# A nanobody against a bacterial beta helix

The nanobody covers a patch of strands and adjoining loops on its target, a right-handed beta helix domain-containing protein from unclassified Bacteroidota. This surface mixes aromatic and aliphatic side chains with polar and charged ones.

Target sequence: MDNATVLSSDFGIGHLWECGAGFSFEENDFSKYFDGPVSNYFGIIINNSEAVNEVYKNNFSGLSYANYADRKNWGGTDYEGPTYYCNENEKNYADFYVVDKLLNHSPHSGIVSFQGDDNHVAGNTSTQNEARWHFYNGGEHLVAYYYNQNNSIEIPELSKTHHVARVPKNLTYTCPSHYGGSADL

Starting nanobody: QVQLQESGGGLVQAGGSLRLTCALSERNFPFLAMGWFRQPPGKEREFVASLDLVFGTTHYTDSVKGRFTISRDNAENTLYLQMNSLKTEDTAVYYCAADGNGPLNSPGSYDYWGQGTQVTVSS

Folding the sequences together gives this model.
């Protein structure tokens, strides 16, 4: 089931995903396509989606927030929530941005606690000099982010992360194309 | 550098109206939310209204619902607070705030603040 919509208002433009079955956004290009009187350009917005969700091997360029997650996006397990693997980010203000605007506490706020693990790094890349945030986590749960320490463009800079445990690994993720029609959008 | 500047405060009789304006110095900064807070004499700063700049939704403290309206003009890069049916209890220094990255009714959720404008409602 595809619950993604295009958010378009005077305040922001982006692809919104809410309250649905799990999704996969794979091998898409997200870039600023309209210069108008809006506050923000978003790639993907996830708002109140606690399912297994995957954002894989997309390009995000010239955006305000490439991946923005708000409110309850954690299903309570190590794998229920958005995972961000192999995405290429350039010239965004924020590559990955998690907020919790809930007025009342929820243990399901934020996102899944792991991006990668001891055997599998996240593989995302970023232009370090241009982003303010490589990964901002405004949720209560710490996010462990596993990355290849031997590839400089995969390293989330300390000054550009918030509430993220940066876990260096000596592993390469080849980021293979998911040939054959996975949720290629 | 992001700077916020409030204006439009002043002295008004109960039942009157005022419109507060918050000018933002940076047009390209990607704020996620904006809000108005107030500090009555001798009290702590308290929430008045918020505008979520992702979804366009608003929230108001109960004592101002139906009387105050928060809005923004992106082209003029300004935030407004329209205050109608003013009461003496609305007397306070009013602050605008920006870059909401947490609960929007919490001062701690905002990184940028104006210096405040005095609103005095006389009976």
């Amino acid at each position: 089931m595809d619950n993604a919509t295009v958010l378009s208002s005077d305040f922001g433009i982006g692809h919104l995903w809410e309250c649905g079955a799990g999704f996969s956004f794979e091998e898409n290009d997200f870039s600023k396509y309209f210069d108008g009187p809006v506050s923000n350009y978003f790639g993907i917005i996830i708002n109140n989606s606690e399912a297994v969700n995957e954002v894989y091997k997309n390009n995000f360029s010239g955006l305000s927030y490439a991946n923005y997650a708000d409110r309850k996006n954690w299903g309570g397990t190590d794998y229920e929530g958005p995972t961000y693997y192999c995405n290429e980010n350039e010239k965004n203000y924020a590559d990955f941005y998690v907020v919790d605007k809930l007025l009342n506490h929820s243990p399901h706020s934020g996102i899944v606690s792991f991006q990668g693990d001891d055997n599998h790094v996240a593989g995302n890349t970023s232009t370090q000099n241009e982003a303010r945030w490589h990964f901002y986590n405004g949720g209560e749960h710490l996010v462990a982010y596993y990355y290849n320490q031997n590839n400089s463009i995969e390293i989330p800079e300390l000054s550009k992360t918030h509430h993220v445990a940066r876990v260096p690994k000596n592993l390469t993720y080849t980021c293979p194309s998911h040939y054959g029609g996975s949720a290629d959008l | 550098q992001v700077q916020l500047q409030e204006s439009g405060g002043g002295l008004v009789q109960a039942g009157g109206s005022l419109r507060l304006t918050c000018a933002l110095s940076e047009r390209n900064f990607p704020f996620l939310a904006m809000g108005w807070f107030r500090q009555p004499p001798g009290k702590e700063r308290e929430f008045v209204a918020s505008l979520d700049l992702v979804f366009g939704t608003t929230h108001y403290t109960d004592s101002v619902k139906g009387r105050f309206t928060i809005s923004r003009d992106n082209a003029e890069n300004t935030l407004y607070l329209q205050m109608n049916s003013l009461k003496t209890e609305d007397t306070a220094v009013y602050y605008c705030a920006a870059d909401g990255n947490g609960p929007l009714n919490s001062p701690g959720s905002y990184d940028y603040w104006g210096q405040g404008t005095q609103v005095t409602v006389s009976s």

Residues are numbered sequentially along each chain, not by an antibody scheme. All structures and outcomes here are computed, and none has been checked by experiment. Each design is compared with its parent, the best design so far, and its edits carry forward only if it replaces that parent.

## The CDR1 and CDR3 loops

F29P/G102L is predicted to bind far more weakly than the starting nanobody. In the parent, binder F29 grazes target Y93, and binder G102 grazes target D100 and K101. Proline restricts the backbone and losing glycine removes flexibility, so either edit could distort a loop, but the design cannot be placed reliably enough to tell.

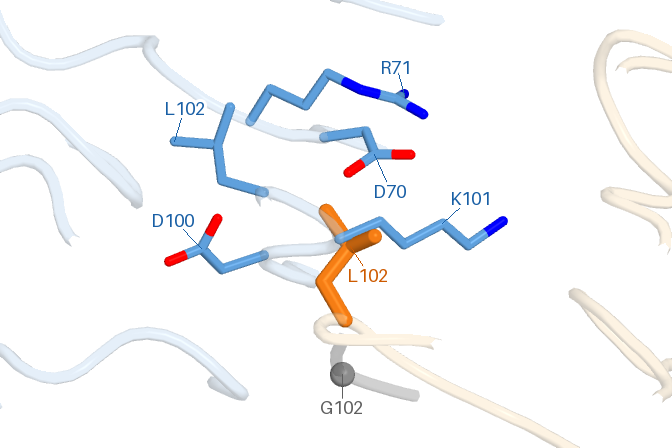
G102L, laid onto the parent's pose, with the old residue in gray, the new in orange and target D100, K101 and L102 in blue. Dashes in these pictures mark polar contacts in a single prediction; the text goes by what most predictions agree on, which may be fewer bonds.

With F29W/L53F/P103L, predicted affinity falls steeply. The tryptophan only brushes target S39, and binder position 53 still rests on target F11. The new leucine lies against target L103 and H105, where proline only skimmed that loop. These contacts do not explain the loss.

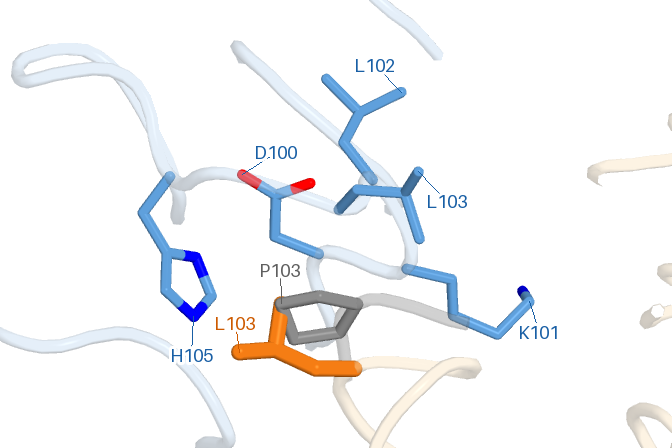
P103L beside the target loop spanning D100 to H105.

F31Y/G56K/N105S leaves predicted affinity about the same, and the parent stays. Binder position 31 keeps its backbone hydrogen bond to target N40, and position 56 remains peripheral. The serine adds a hydrogen bond to the backbone of target L103, perhaps offset by those lost from binder L32 to target K101 and from binder N74 to target D10.

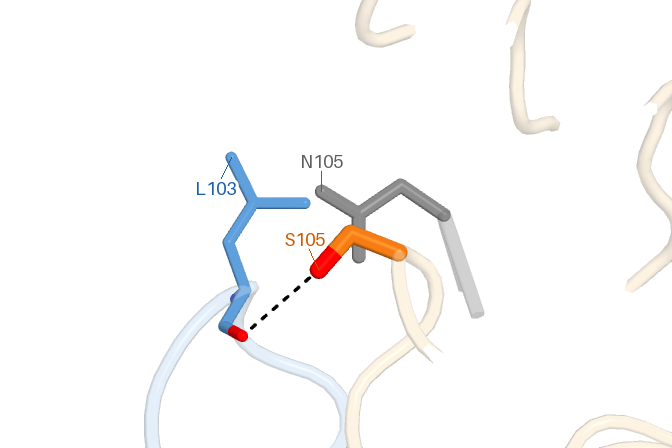
N105S beside target L103.

P30D/N105A is a much poorer predicted binder, with no dependable placement. In the parent, binder P30 nestles against target Y65 and Y93, and binder N105 against target L103. A charged aspartate is plausibly a poor substitute for a proline ring beside two tyrosines, though the alanine may also contribute.

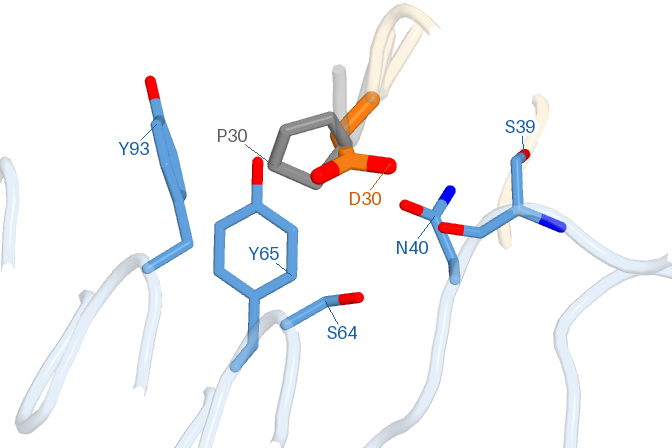
P30D near target N40, Y65 and Y93.

F31I/L32I/L104F is predicted to bind more tightly and becomes the parent. Binder I31 preserves the backbone bond to target N40. Binder I32 stays against target Y65 and Y68, trades F42 and Y97 for V99, and touches K101 without the former hydrogen bond. Where binder L104 leaned on target K101, F104 forms a backbone-to-backbone hydrogen bond with it and contacts target L102 and L103.

A phenyl ring suits those leucines and may help align the backbones, although no edit can be credited alone. The gain comes despite binder D52 losing its salt bridge to target R71 and binder H59 leaving target L103.

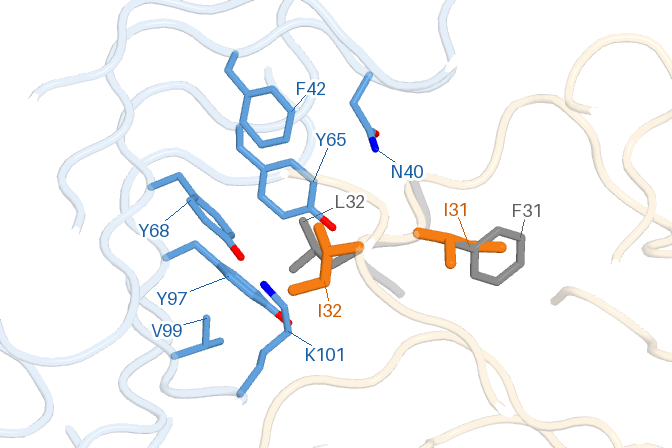
F31I/L32I among target N40, Y65, Y68, V99 and K101.

## CDR2, CDR3 and the facing strands and loop

H59V/F104W is predicted to destabilize the complex. Binder position 59 loses its faint touch on target L102. The tryptophan still hydrogen-bonds to the backbone of target K101, but the backbone pairing and the contact with target L102 disappear. Binder I32, D52 and F55 also lose contacts, so the larger ring may be shifting the fit.

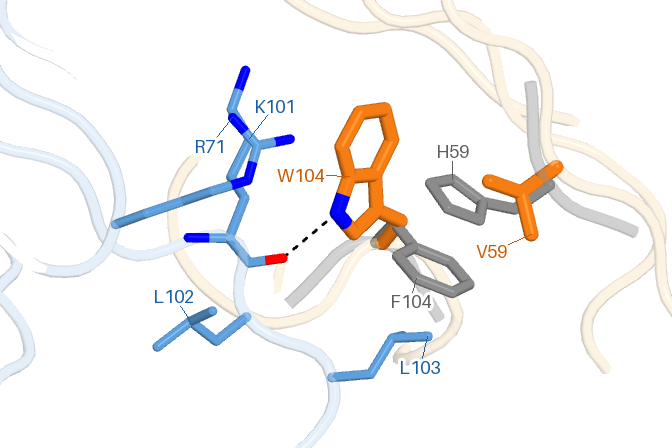
H59V/F104W with target R71, K101, L102 and L103.

Predicted affinity drops sharply with L51V/G56M/P103W. The shorter valine no longer reaches target F11, and the methionine finds no steady partner. Binder position 103 moves from target H105 to L102 and N104. Binder F29 gains target Y93, but binder I32 leaves target V99 and binder R72 loses its hydrogen bond to target S39, suggesting a disturbance beyond the edited sites.

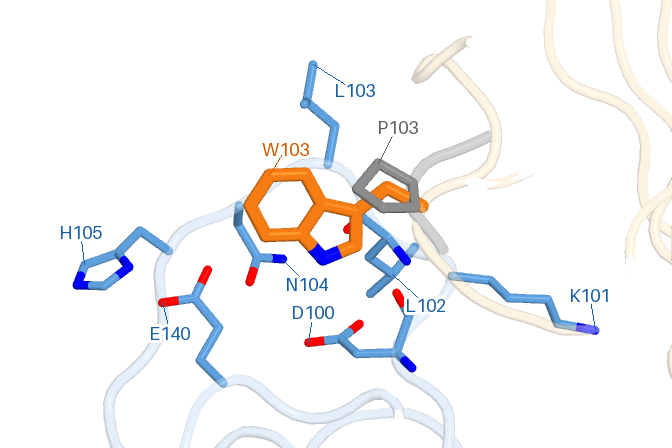
P103W near target L102, N104 and H105.

I32L/F55K is predicted to bind much more weakly, and its binding position is uncertain. Leucine at binder position 32 was accommodated in the starting design, so suspicion falls on the lysine. It replaces a ring lying across target I45, N47 and D70, and any attraction to D70 may not repay that lost surface.

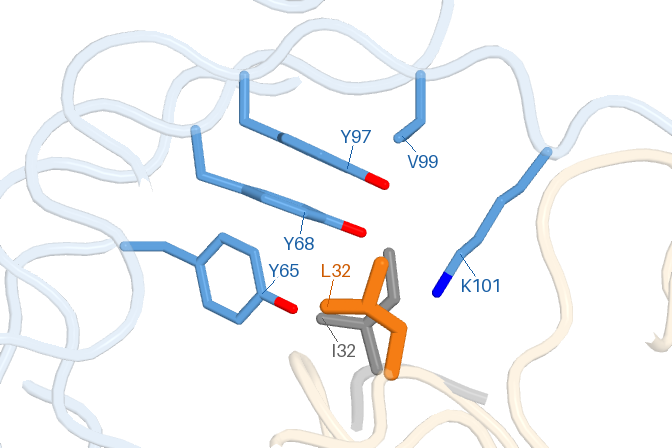
I32L among target Y65, Y68, Y97, V99 and K101.

I31Y/F55W is a better predicted binder, and both edits carry forward. Binder W55 keeps the contacts with target I45, N47 and D70, reaches R71 and hydrogen-bonds to D70. Indole offers a broader face than phenyl and an NH donor, which seems to suit this partly polar patch.

Binder Y31 retains the backbone bond to target N40 and may share the credit. Nearby, binder F29 settles against target Y93, while binder I32 gains a backbone hydrogen bond to target K101 and loses V99.

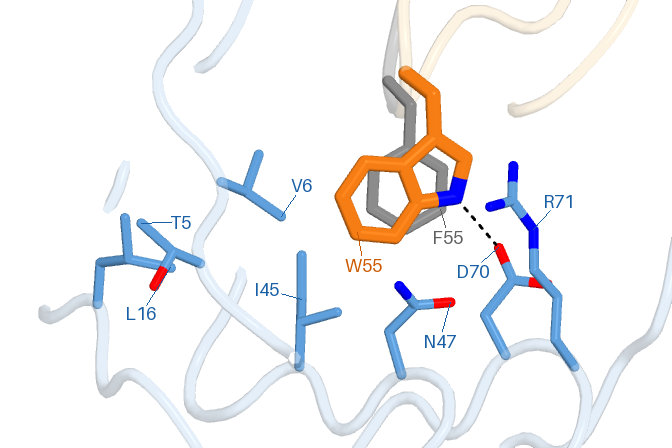
F55W with target I45, N47, D70 and R71.

## Around target K101

Y31V/L53S/F104L is predicted to destabilize the complex greatly. The backbone bonds to target N40 and K101 survive, and binder position 53 still only skims target F11. Binder L104, however, rests on target K101 instead of L103. Losing the ring's nonpolar contact may matter more than the contacts gained by binder I32, D52 and H59.

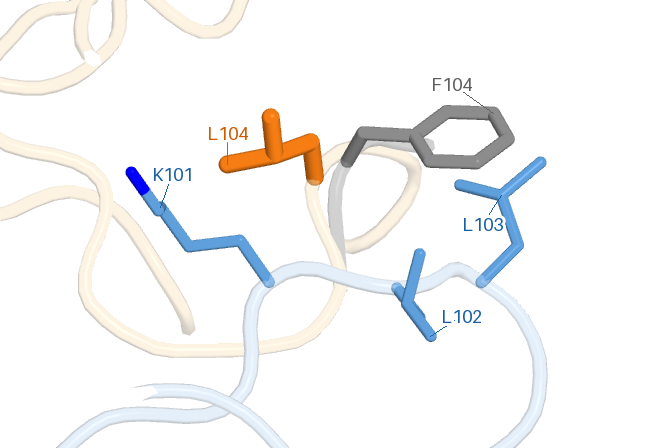
F104L beside target K101, L102 and L103.

For N101Q/F104I, predicted affinity falls a long way. The glutamine makes firmer contact with target Y136, but the isoleucine gives up target L103 and the backbone pairing with K101, which it now merely leans on. Binder I32, W55 and P103 lose interactions too. A beta-branched side chain may fit this stretch of CDR3 poorly.

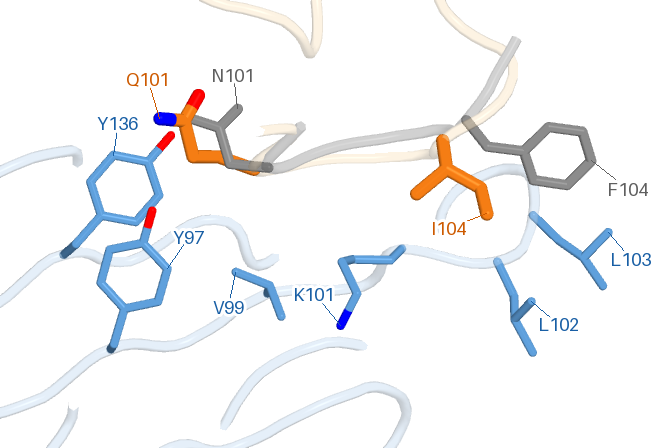
N101Q/F104I with target K101, L103 and Y136.

## Across the three binding loops

Y31L/V54I/N101L is a far poorer predicted binder and yields no trustworthy complex. In the parent, binder V54 sits against target F42 and Y68, binder Y31 bonds to target N40 through its backbone, and binder N101 makes only glancing contacts. Crowding at position 54 is possible, but the cause is unresolved.

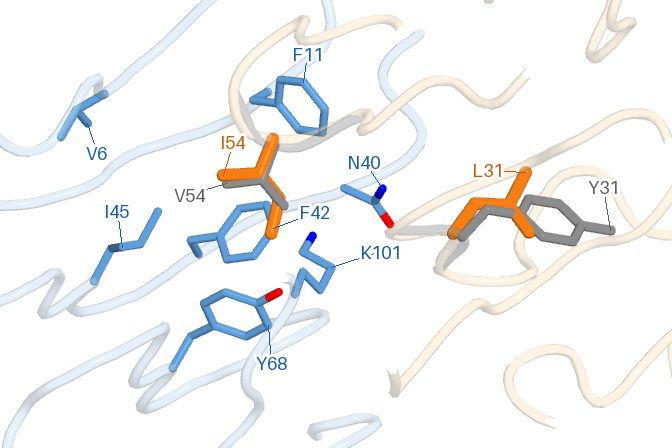
Y31L/V54I near target N40, F42 and Y68.

P30Y/D52W/G102R is predicted to bind far more weakly, with no reliable orientation. The edits remove the proline beside target Y65 and Y93, the aspartate's salt bridge to target K101, and a glycine near that same lysine. All add bulk, which may outweigh any relief of repulsion between binder D52 and target D70.

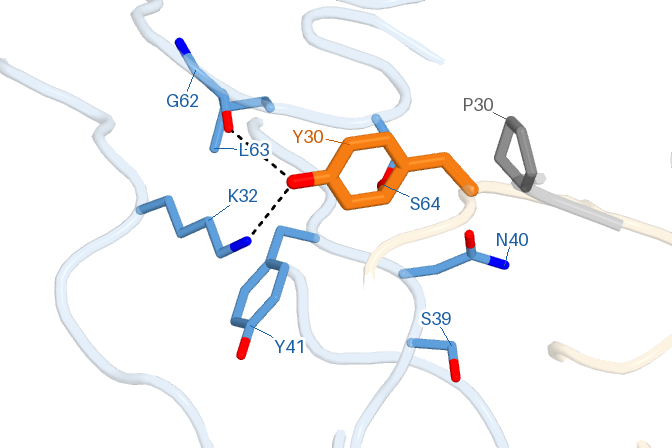
P30Y near target S39, N40 and S64.

W55T/P103T lowers predicted affinity severely. Binder T55 only brushes target R71, abandoning the patch that tryptophan covered. Binder T103 contacts target L103 and pairs its backbone with target D100, but binder F104 loses its pairing with target K101. Even with a restored salt bridge from binder D52 to target R71, the gains apparently cannot cover these losses.

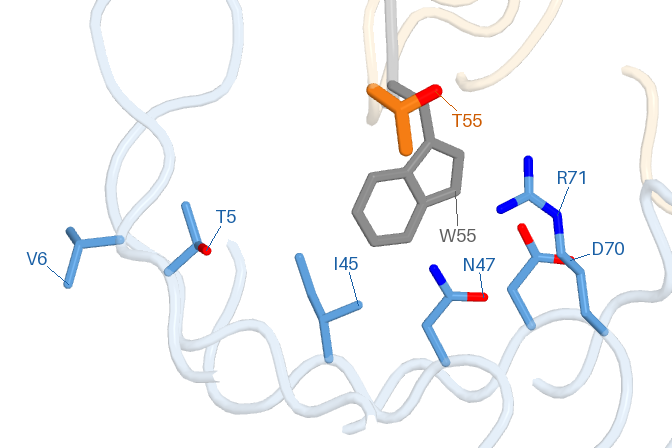
W55T with target I45, N47, D70 and R71.

F29K/D52G/P103T is predicted to destabilize the complex strongly, leaving its arrangement uncertain. In the parent, the three original residues engage target Y93, K101 and H105, respectively. Disturbing a contact in every CDR at once may be too much, though the effects cannot be separated.

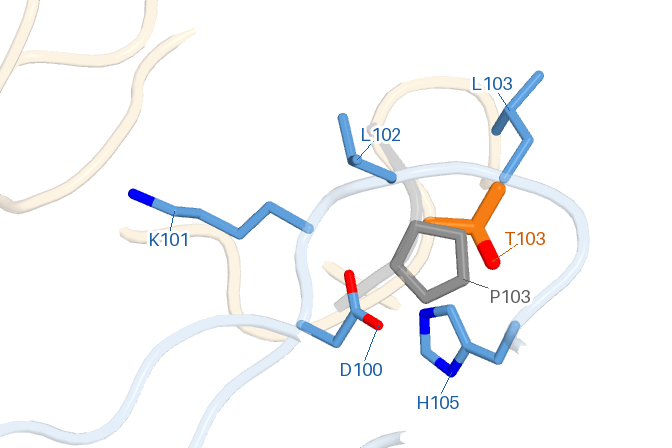
P103T, laid onto the parent's pose, beside target D100, L103 and H105.

## The whole interface

The best design carries F31Y/L32I/F55W/L104F relative to the start. It is predicted to bind far more tightly than the starting nanobody, and its interface is modelled with confidence.

Final nanobody: QVQLQESGGGLVQAGGSLRLTCALSERNFPYIAMGWFRQPPGKEREFVASLDLVWGTTHYTDSVKGRFTISRDNAENTLYLQMNSLKTEDTAVYYCAADGNGPFNSPGSYDYWGQGTQVTVSS

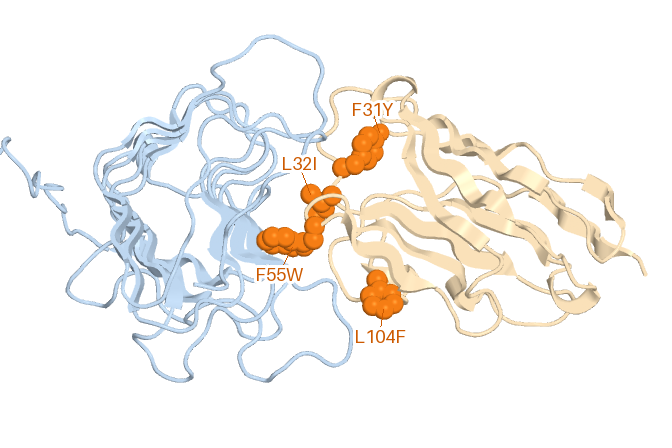
The final complex, with the target in pale blue, the binder in pale orange and the side chains changed from the start as orange spheres.

The predictions favor two aromatic anchors on the binder, although neither was tested alone. Tryptophan at 55 covers target I45, N47 and R71 and hydrogen-bonds to D70. Phenylalanine at 104 meets target L103 while pairing its backbone with target K101; designs with leucine, isoleucine or tryptophan there fare worse.

Compact nonpolar residues, binder P30, I32 and V54, suit the target's aromatic cluster of F42, Y65, Y68 and Y93, while binder D52 supplies a negative charge for target K101. Binder position 31 bonds through its backbone and keeps that bond with several side chains. The predictions disfavor designs that put a small or charged residue at binder position 55, or that replace P30, D52, G102 or P103.